Biochemist: The target is a bacterial four helix bundle protein: MTFPFEQLEVWRRSVSFAEKLLSFADQKIDRKDAFSLGEQLRRAVISISNNIAEGGGRNNRKEKKYFYNIARGSVYEVVSLLEICKRRGYLEQGGHATLYRDAEEIARMLSGLMNSAS

The starting nanobody is: EVQLVESGGGLVQPGGSLRLSCAASGVSLDPEIMGWFRQAPGKGREFVATHDVLALGGRTNYADSVKGRFTISRDNAGNSVYLQMNSLRAEDTAVYYCLFRGFEGKGSLVLKSYWGQGTQVTVSS

Structure prediction before any mutation:
Amino acid sequence: MTFPFEQLEVWRRSVSFAEKLLSFADQKIDRKDAFSLGEQLRRAVISISNNIAEGGGRNNRKEKKYFYNIARGSVYEVVSLLEICKRRGYLEQGGHATLYRDAEEIARMLSGLMNSAS
Amino acid sequence: EVQLVESGGGLVQPGGSLRLSCAASGVSLDPEIMGWFRQAPGKGREFVATHDVLALGGRTNYADSVKGRFTISRDNAGNSVYLQMNSLRAEDTAVYYCLFRGFEGKGSLVLKSYWGQGTQVTVSS
Repeated sequence: MTFPFEQLEVWRRSVSFAEKLLSFADQKIDRKDAFSLGEQLRRAVISISNNIAEGGGRNNRKEKKYFYNIARGSVYEVVSLLEICKRRGYLEQGGHATLYRDAEEIARMLSGLMNSAS
Repeated sequence: EVQLVESGGGLVQPGGSLRLSCAASGVSLDPEIMGWFRQAPGKGREFVATHDVLALGGRTNYADSVKGRFTISRDNAGNSVYLQMNSLRAEDTAVYYCLFRGFEGKGSLVLKSYWGQGTQVTVSS
């Protein structure tokens, strides 16, 4: 038994991405930033996968495109937050580069889904 | 539990105006998305206007078909969202649904979508 969104590669990647970033936030972001920067990062990554799932479950093309676009916006927010994490010393250059590439792939896949949904 | 109360629909002539309201009650959500979708007879539900509250600085989104005619707003507490609909056209006839999507409680990662029951807007001579 498979939910429609489980067949989407971008959904699977977004869940893996969320797991990585939740672990990062738990382990690396200091208490002083945990309920600001950390909370914002955690919620942004959850928003990615959940909006992909929401769009994947809709039959209407305009509704699908809407939720995929929201998910892509959350990917952009994560990229911005990761730059802040790097500049605050929580994230080394190599780790940042890896997460940046992961985000870039997810955003590209979402753009492809949005084009096919229109 | 979050409850959504929509109001402001009705019958209006082409060119007229209506203001839709949607109030959330029952529990404090930290909102991600608030706004309006609509469903015309025989068609799928489509987005009309939303605030993406989670984004840095917020973002307002409008469907191309309503830009310049409809304005979304919300109160300062974020518990109510409004849709000012001006220059209404026959094609705006639909059931309008409000959406509140957000995290249940402070610090929560549980993200929920709540939909209103809908309010009918009819634009006819």

Where do they meet?

Structural biologist: Along a mostly helical surface of the target, including Arg42, Arg43, Ile46, Asn50, Asn51, Glu54, Tyr66, Phe67 and Ile70. All three nanobody CDRs and part of its framework take part. Numbering runs sequentially along each chain, without an antibody scheme. Every structure and outcome here is predicted, not measured. Each round changes the best nanobody so far, called the reference.

Biochemist: The first round is Asp30Trp + Phe103Asp. Asp30 in CDR1 forms a salt bridge with target Arg43, and Phe103 in CDR3 lies against target Arg43 and Ile46. What happens?

Structural biologist: It ranks far worse, with no reliable placement on the target. Losing both a charge pair and a hydrophobic contact around Arg43 probably costs too much.

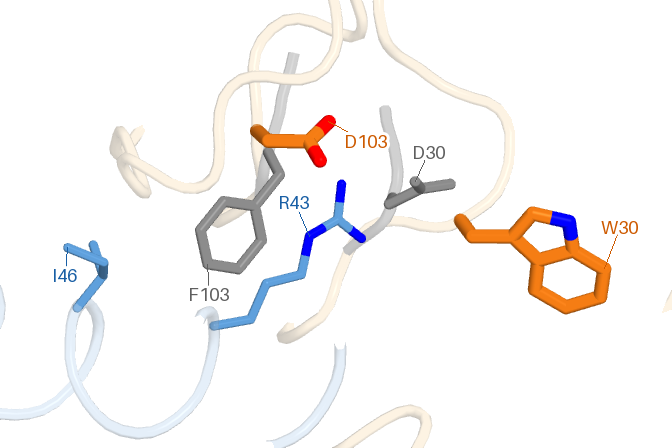
Phe103Asp + Asp30Trp laid onto the reference pose near Arg43 and Ile46, with old side chains gray, new ones orange and target residues blue. Each close-up shows one of several predicted models, with close polar atoms joined by dashes; some don't hold up in repeat predictions, and the text doesn't count them.

Biochemist: What about Thr50Lys + Phe103Leu? Thr50 in CDR2 touches target Tyr66 and hydrogen-bonds to it.

Structural biologist: Computed binding goes down sharply, and the pose is uncertain. Lysine may be too long for that spot, and leucine offers target Ile46 less surface than a ring.

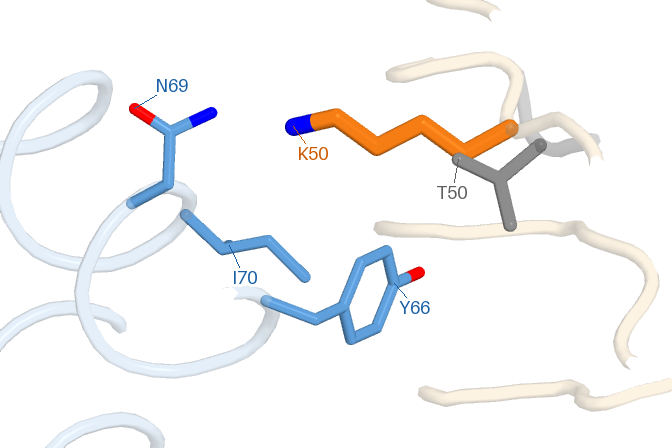
Thr50Lys with target Tyr66, Asn69 and Ile70.

Biochemist: And Ala55His + Phe103His? Ala55 in CDR2 only grazes target Glu77.

Structural biologist: This is a much poorer predicted binder, without a dependable pose. Histidine keeps a ring at 103, but perhaps one too small and polar for target Ile46. The added bulk at 55 could also matter.

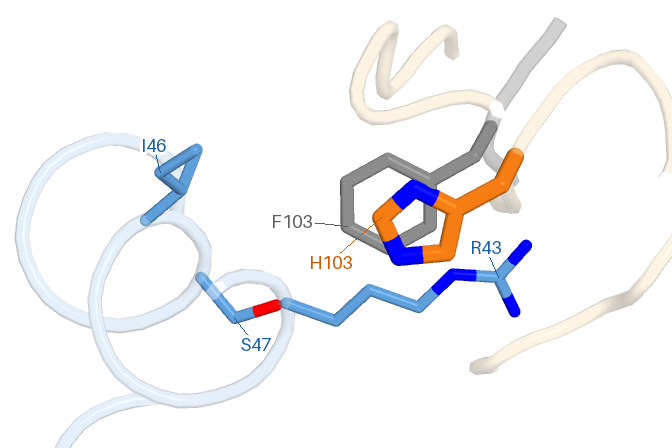
Phe103His with target Arg43, Ile46 and Ser47.

Biochemist: Next is Asp30Asn + Leu109Phe. Leu109 in CDR3 rests against target Arg42, Arg43 and Ile46.

Structural biologist: It ranks far worse, and the complex is poorly defined. Asparagine lacks the charge that pairs with Arg43, while phenylalanine may crowd its neighbours. Either could be responsible.

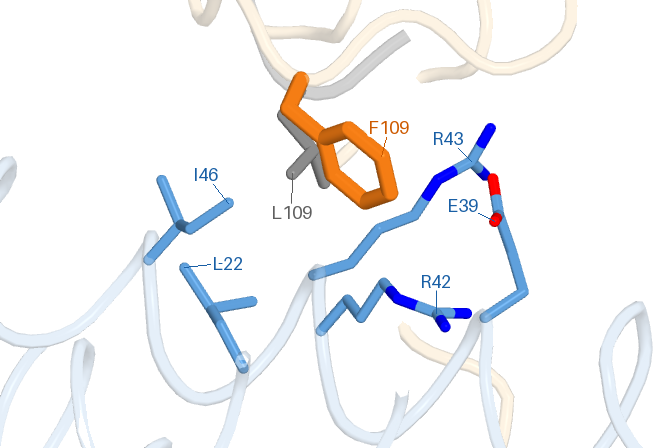
Leu109Phe with target residues including Arg42, Arg43 and Ile46.

Biochemist: How does Thr50Tyr + Gly107Tyr fare? Thr50 has its bond to target Tyr66, and Gly107 in CDR3 just brushes target Glu39 and Arg43.

Structural biologist: It is expected to be a much weaker binder, with no trustworthy pose. Both small residues become large rings, so crowding is plausible.

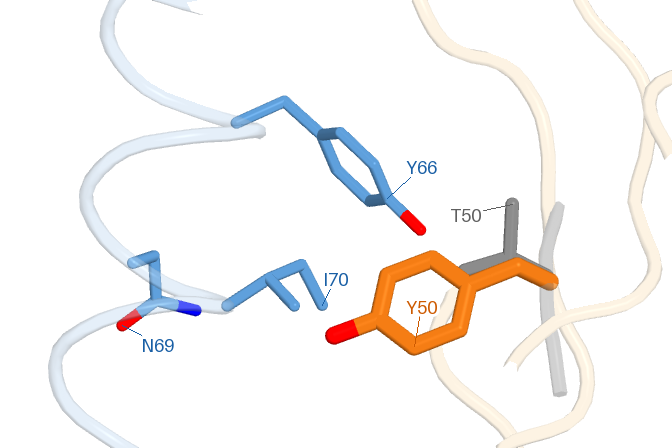
Thr50Tyr laid onto the reference pose near target Tyr66, Asn69 and Ile70.

Biochemist: Then Arg101Asn + Phe103Tyr? Arg101 in CDR3 hydrogen-bonds to target Asn51 and forms a salt bridge with target Glu54.

Structural biologist: Computed binding falls a long way, and no clear pose emerges. Asparagine is short and neutral, so it cannot replace that bridge. Tyrosine adds only a hydroxyl, but its effect is not separable here.

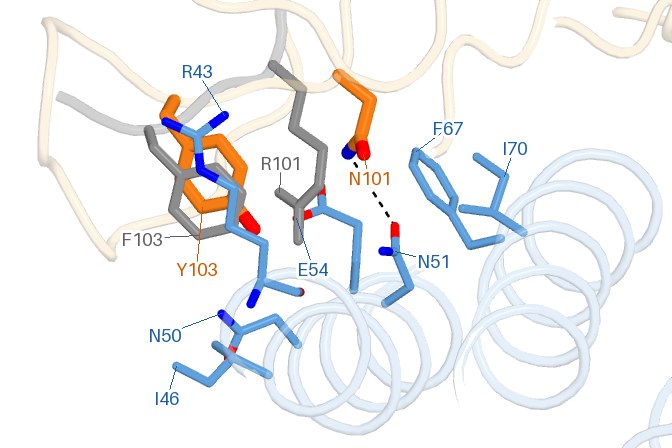
Arg101Asn + Phe103Tyr with target residues including Ile46, Asn51 and Glu54.

Biochemist: What of Glu32Gln + Asp52Trp + Phe103Asn? Glu32 in CDR1 hydrogen-bonds to target Ser47 and Asn51, while Asp52 in CDR2 makes glancing contact with target Ile70.

Structural biologist: The variant ranks far worse and cannot be placed with confidence. Neutral glutamine may form weaker hydrogen bonds, tryptophan may not fit at 52, and 103 loses its ring.

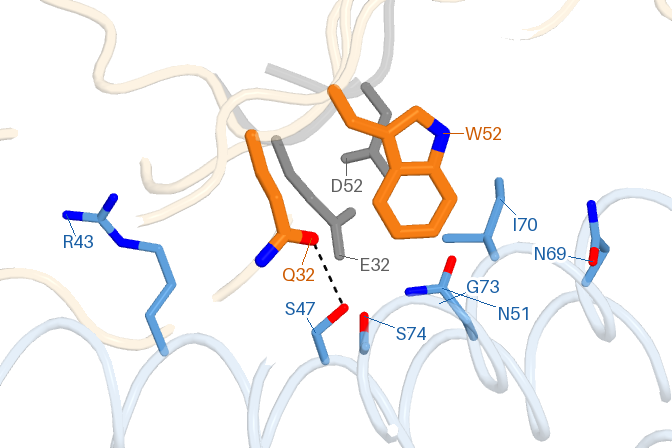
Asp52Trp + Glu32Gln with target residues including Ser47, Asn51 and Ile70.

Biochemist: Now Ser28Thr + Met34Gln + Phe103Trp. The two CDR1 residues have no lasting target contact, and Phe103 still sits on target Arg43 and Ile46.

Structural biologist: This ranks better and becomes the reference. Trp103 meets the same two residues, and its broader ring may cover them more fully. Thr28 and Gln34 make no persistent contact either, but they could influence the loop's shape, so tryptophan cannot take sole credit.

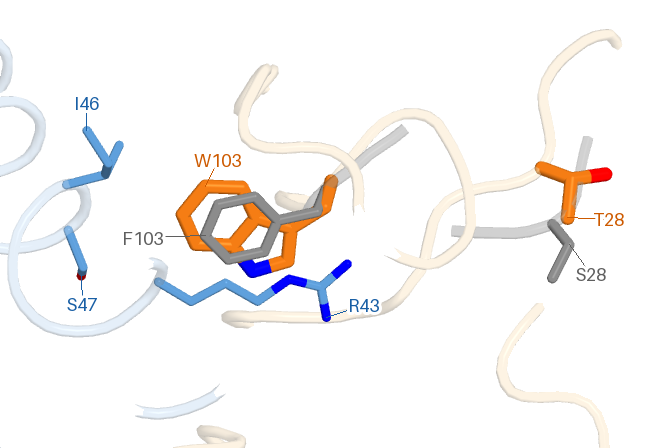
Phe103Trp + Ser28Thr with target Arg43, Ile46 and Ser47.

Biochemist: On that background, what does Arg101Lys + Leu109Asp do? Arg101 pairs with target Glu54, and Leu109 touches target Arg42 and Ile46.

Structural biologist: Computed binding goes up, and both changes carry forward. Lys101 keeps the Glu54 bridge and hydrogen-bonds to target Asn50 and Asn51. Asp109 forms a salt bridge with Arg42 while still touching Ile46. Nearby, nanobody Leu111 gains contact with target Ser47 and a backbone hydrogen bond to Asn50, and nanobody Ser113 bonds to Glu54. Together, the changes seem to seat CDR3 more closely along the helix.

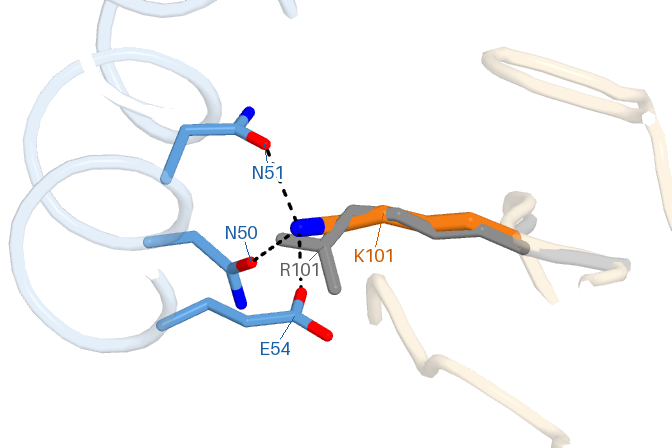
Arg101Lys with target Asn50, Asn51 and Glu54.

Biochemist: And Glu32Tyr + Leu56Ile? Glu32 still bonds to target Ser47 and Asn51, whereas Leu56 in CDR2 has no consistent partner in this reference.

Structural biologist: The result is a far poorer predicted binder with an unresolved pose. I suspect the loss of Glu32, whose hydrogen bonds a bulky tyrosine would struggle to reproduce, though neither change is tested alone.

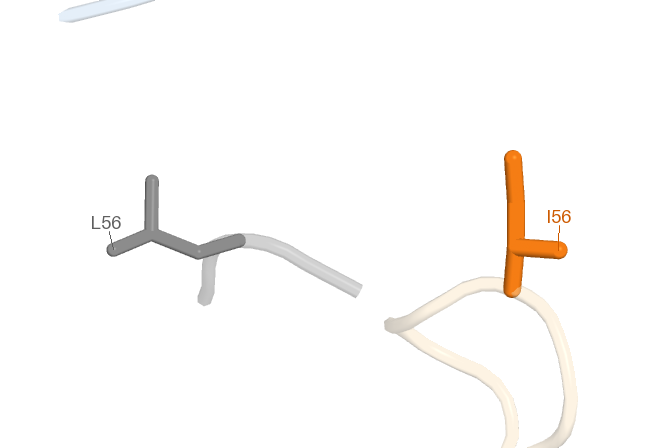
Leu56Ile laid onto the reference pose, with no target residue close enough to draw.

Biochemist: Take Ile33His + Asp109Ala. Ile33 in CDR1 leans on target Tyr66 and Ile70, and Asp109 bridges to target Arg42.

Structural biologist: That ranks far worse. His33 keeps its neighbours, reaches target Phe67 and hydrogen-bonds to Tyr66. But Ala109 loses the bridge and hardly reaches target Ile46, and nanobody Leu111 loses its backbone bond to target Asn50. Those losses may outweigh the gains, or histidine may be too polar for its surroundings.

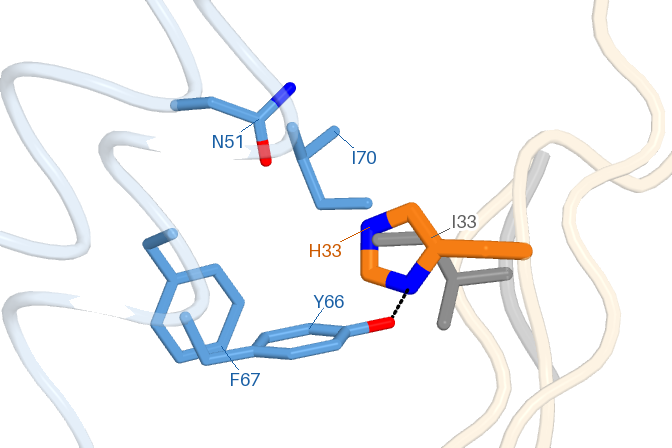
Ile33His with target Asn51, Tyr66, Phe67 and Ile70.

Biochemist: How about Leu54Gly + Trp103Phe + Asp109Arg? Leu54 in CDR2 contacts target Ile70, Trp103 covers target Arg43 and Ile46, and Asp109 pairs with target Arg42.

Structural biologist: It is expected to be a weaker binder. Gly54 only skims target Glu77, and Phe103 keeps the same partners. Arg109 finds a salt bridge with target Glu39, but sits near the equally positive Arg43, which loses its hydrogen bond to the backbone of nanobody Ser108. Charge repulsion and the smaller ring are both plausible costs.

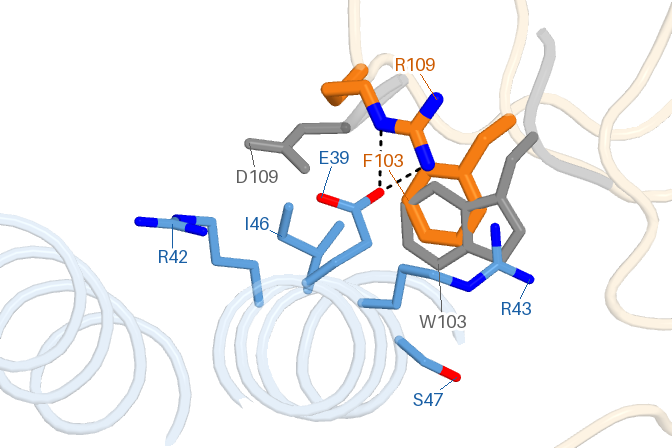
Trp103Phe + Asp109Arg with target residues including Glu39, Arg42, Arg43 and Ile46.

Biochemist: Next comes Lys101Arg + Gly105Ala. Lys101 engages target Asn50, Asn51 and Glu54, while Gly105 in CDR3 lightly touches target Arg43.

Structural biologist: Computed binding drops steeply. Ala105 makes a backbone hydrogen bond to Arg43. Arg101 retains the Glu54 bridge but bonds to neither asparagine, and nanobody Leu111 loses its Ser47 contact and Asn50 backbone bond. This reverses several earlier gains, suggesting lysine fits better, although alanine may also strain the loop.

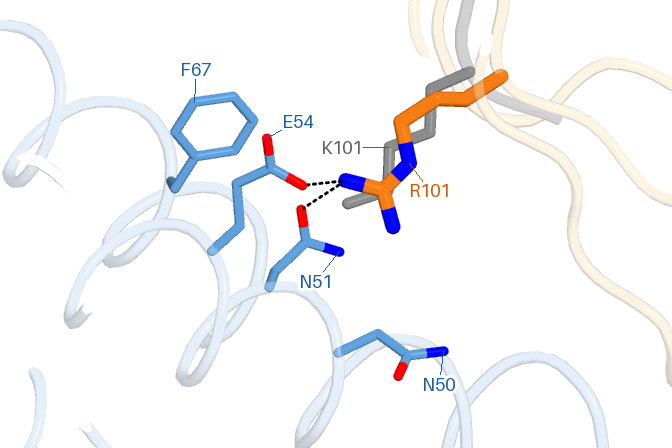
Lys101Arg with target Asn50, Asn51, Glu54 and Phe67.

Biochemist: What happens with Gly107Ala + Ser113Glu? Gly107 is at the edge of target Glu39 and Arg43, and Ser113 in CDR3 hydrogen-bonds to target Glu54.

Structural biologist: It ranks far worse, leaving the pose in doubt. Glutamate would put a negative charge beside Glu54, and the loop may need glycine's flexibility at 107.

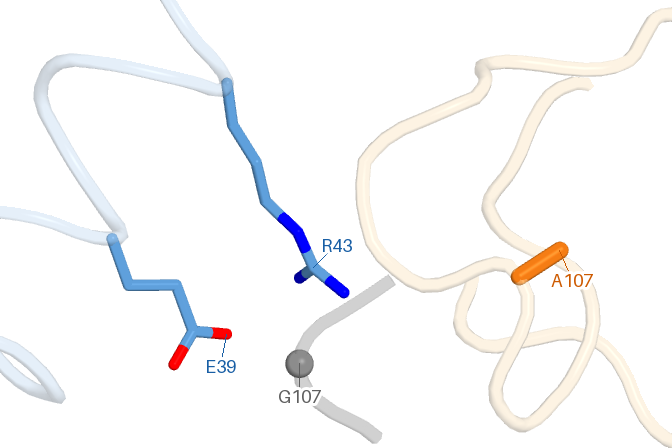
Gly107Ala laid onto the reference pose near target Glu39 and Arg43.

Biochemist: And Gly107Arg + Ser113Lys, at those same positions?

Structural biologist: That is a much poorer predicted binder. Arg107 reaches target Phe35, and Lys113 forms a salt bridge with target Glu54, though close to the positive target Arg58. Meanwhile nanobody Ile33, Leu99 and Leu111 lose contact with target Tyr66, Phe67 and Ser47, respectively. The longer side chains may gain local partners at the expense of the wider fit.

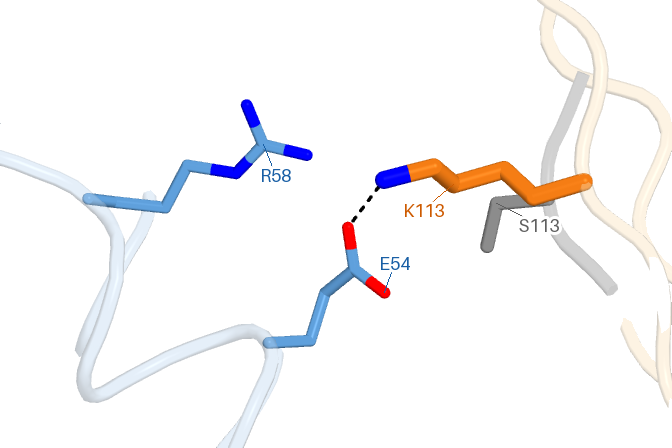
Ser113Lys with target Glu54 and Arg58.

Biochemist: What about Asp52Val + Leu54Gly? Both CDR2 residues lie against target Ile70 in the reference.

Structural biologist: This ranks better, and both changes are kept. Val52 stays on Ile70, replacing a charge with a hydrophobic partner. Gly54 just grazes target Glu77, while nanobody Ala55 gains contact with target Gln40 and Leu56 with Glu77. Nanobody Ile33 lets go of target Tyr66. Glycine may let CDR2 settle differently, but it also appeared in a variant that ranked worse, so its own contribution is uncertain.

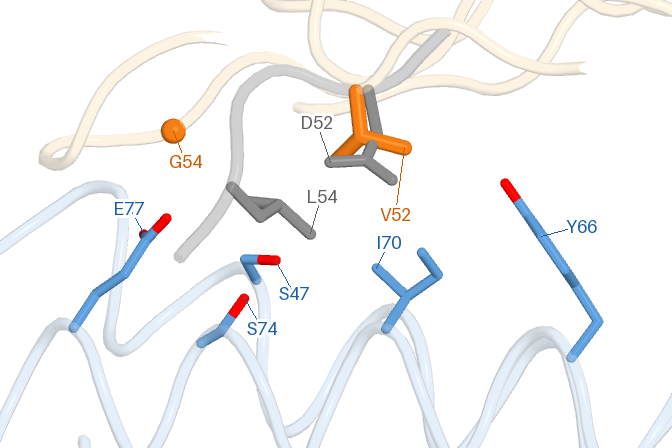
Leu54Gly + Asp52Val with target residues including Tyr66, Ile70 and Glu77.

Biochemist: Which design is best overall?

Structural biologist: That one, carrying Ser28Thr + Met34Gln + Asp52Val + Leu54Gly + Arg101Lys + Phe103Trp + Leu109Asp. It ranks far better than the start, and its interface is confidently predicted. Its sequence is: EVQLVESGGGLVQPGGSLRLSCAASGVTLDPEIQGWFRQAPGKGREFVATHVVGALGGRTNYADSVKGRFTISRDNAGNSVYLQMNSLRAEDTAVYYCLFKGWEGKGSDVLKSYWGQGTQVTVSS

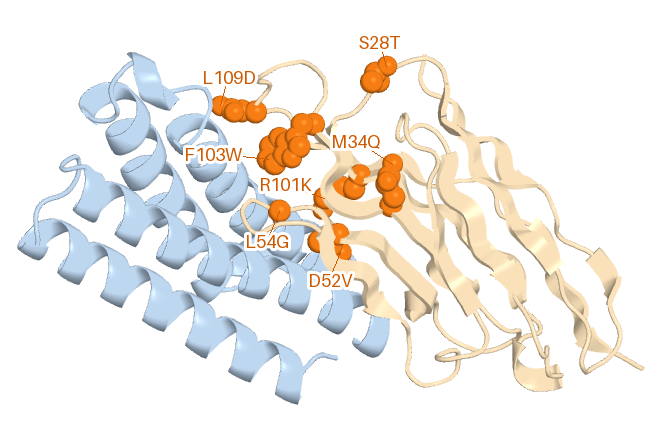
The final complex, with the target pale blue, the nanobody pale orange and changed side chains as orange spheres.

Biochemist: So what does this target want from a binder?

Structural biologist: The predictions favor acidic nanobody residues at 30 and 109, facing target Arg43 and Arg42, and a broad aromatic ring, tryptophan, at 103 over Arg43 and Ile46. The target's polar stretch of Ser47, Asn50, Asn51 and Glu54 suits nanobody Glu32, Lys101, Leu111 and Ser113. Its hydrophobic patch of Tyr66, Phe67 and Ile70 suits nanobody Ile33, Val52, Leu99 and framework aromatics, with compact Thr50 bonding to Tyr66.

They disfavor small or polar replacements at 103, bulk at 50, replacing Gly107, and losing the charges at 30, 32, 101 or 109. Because changes always come in combination, these preferences remain inferences. Above all, avoid gaining a salt bridge or hydrogen bond at the cost of the surrounding contacts.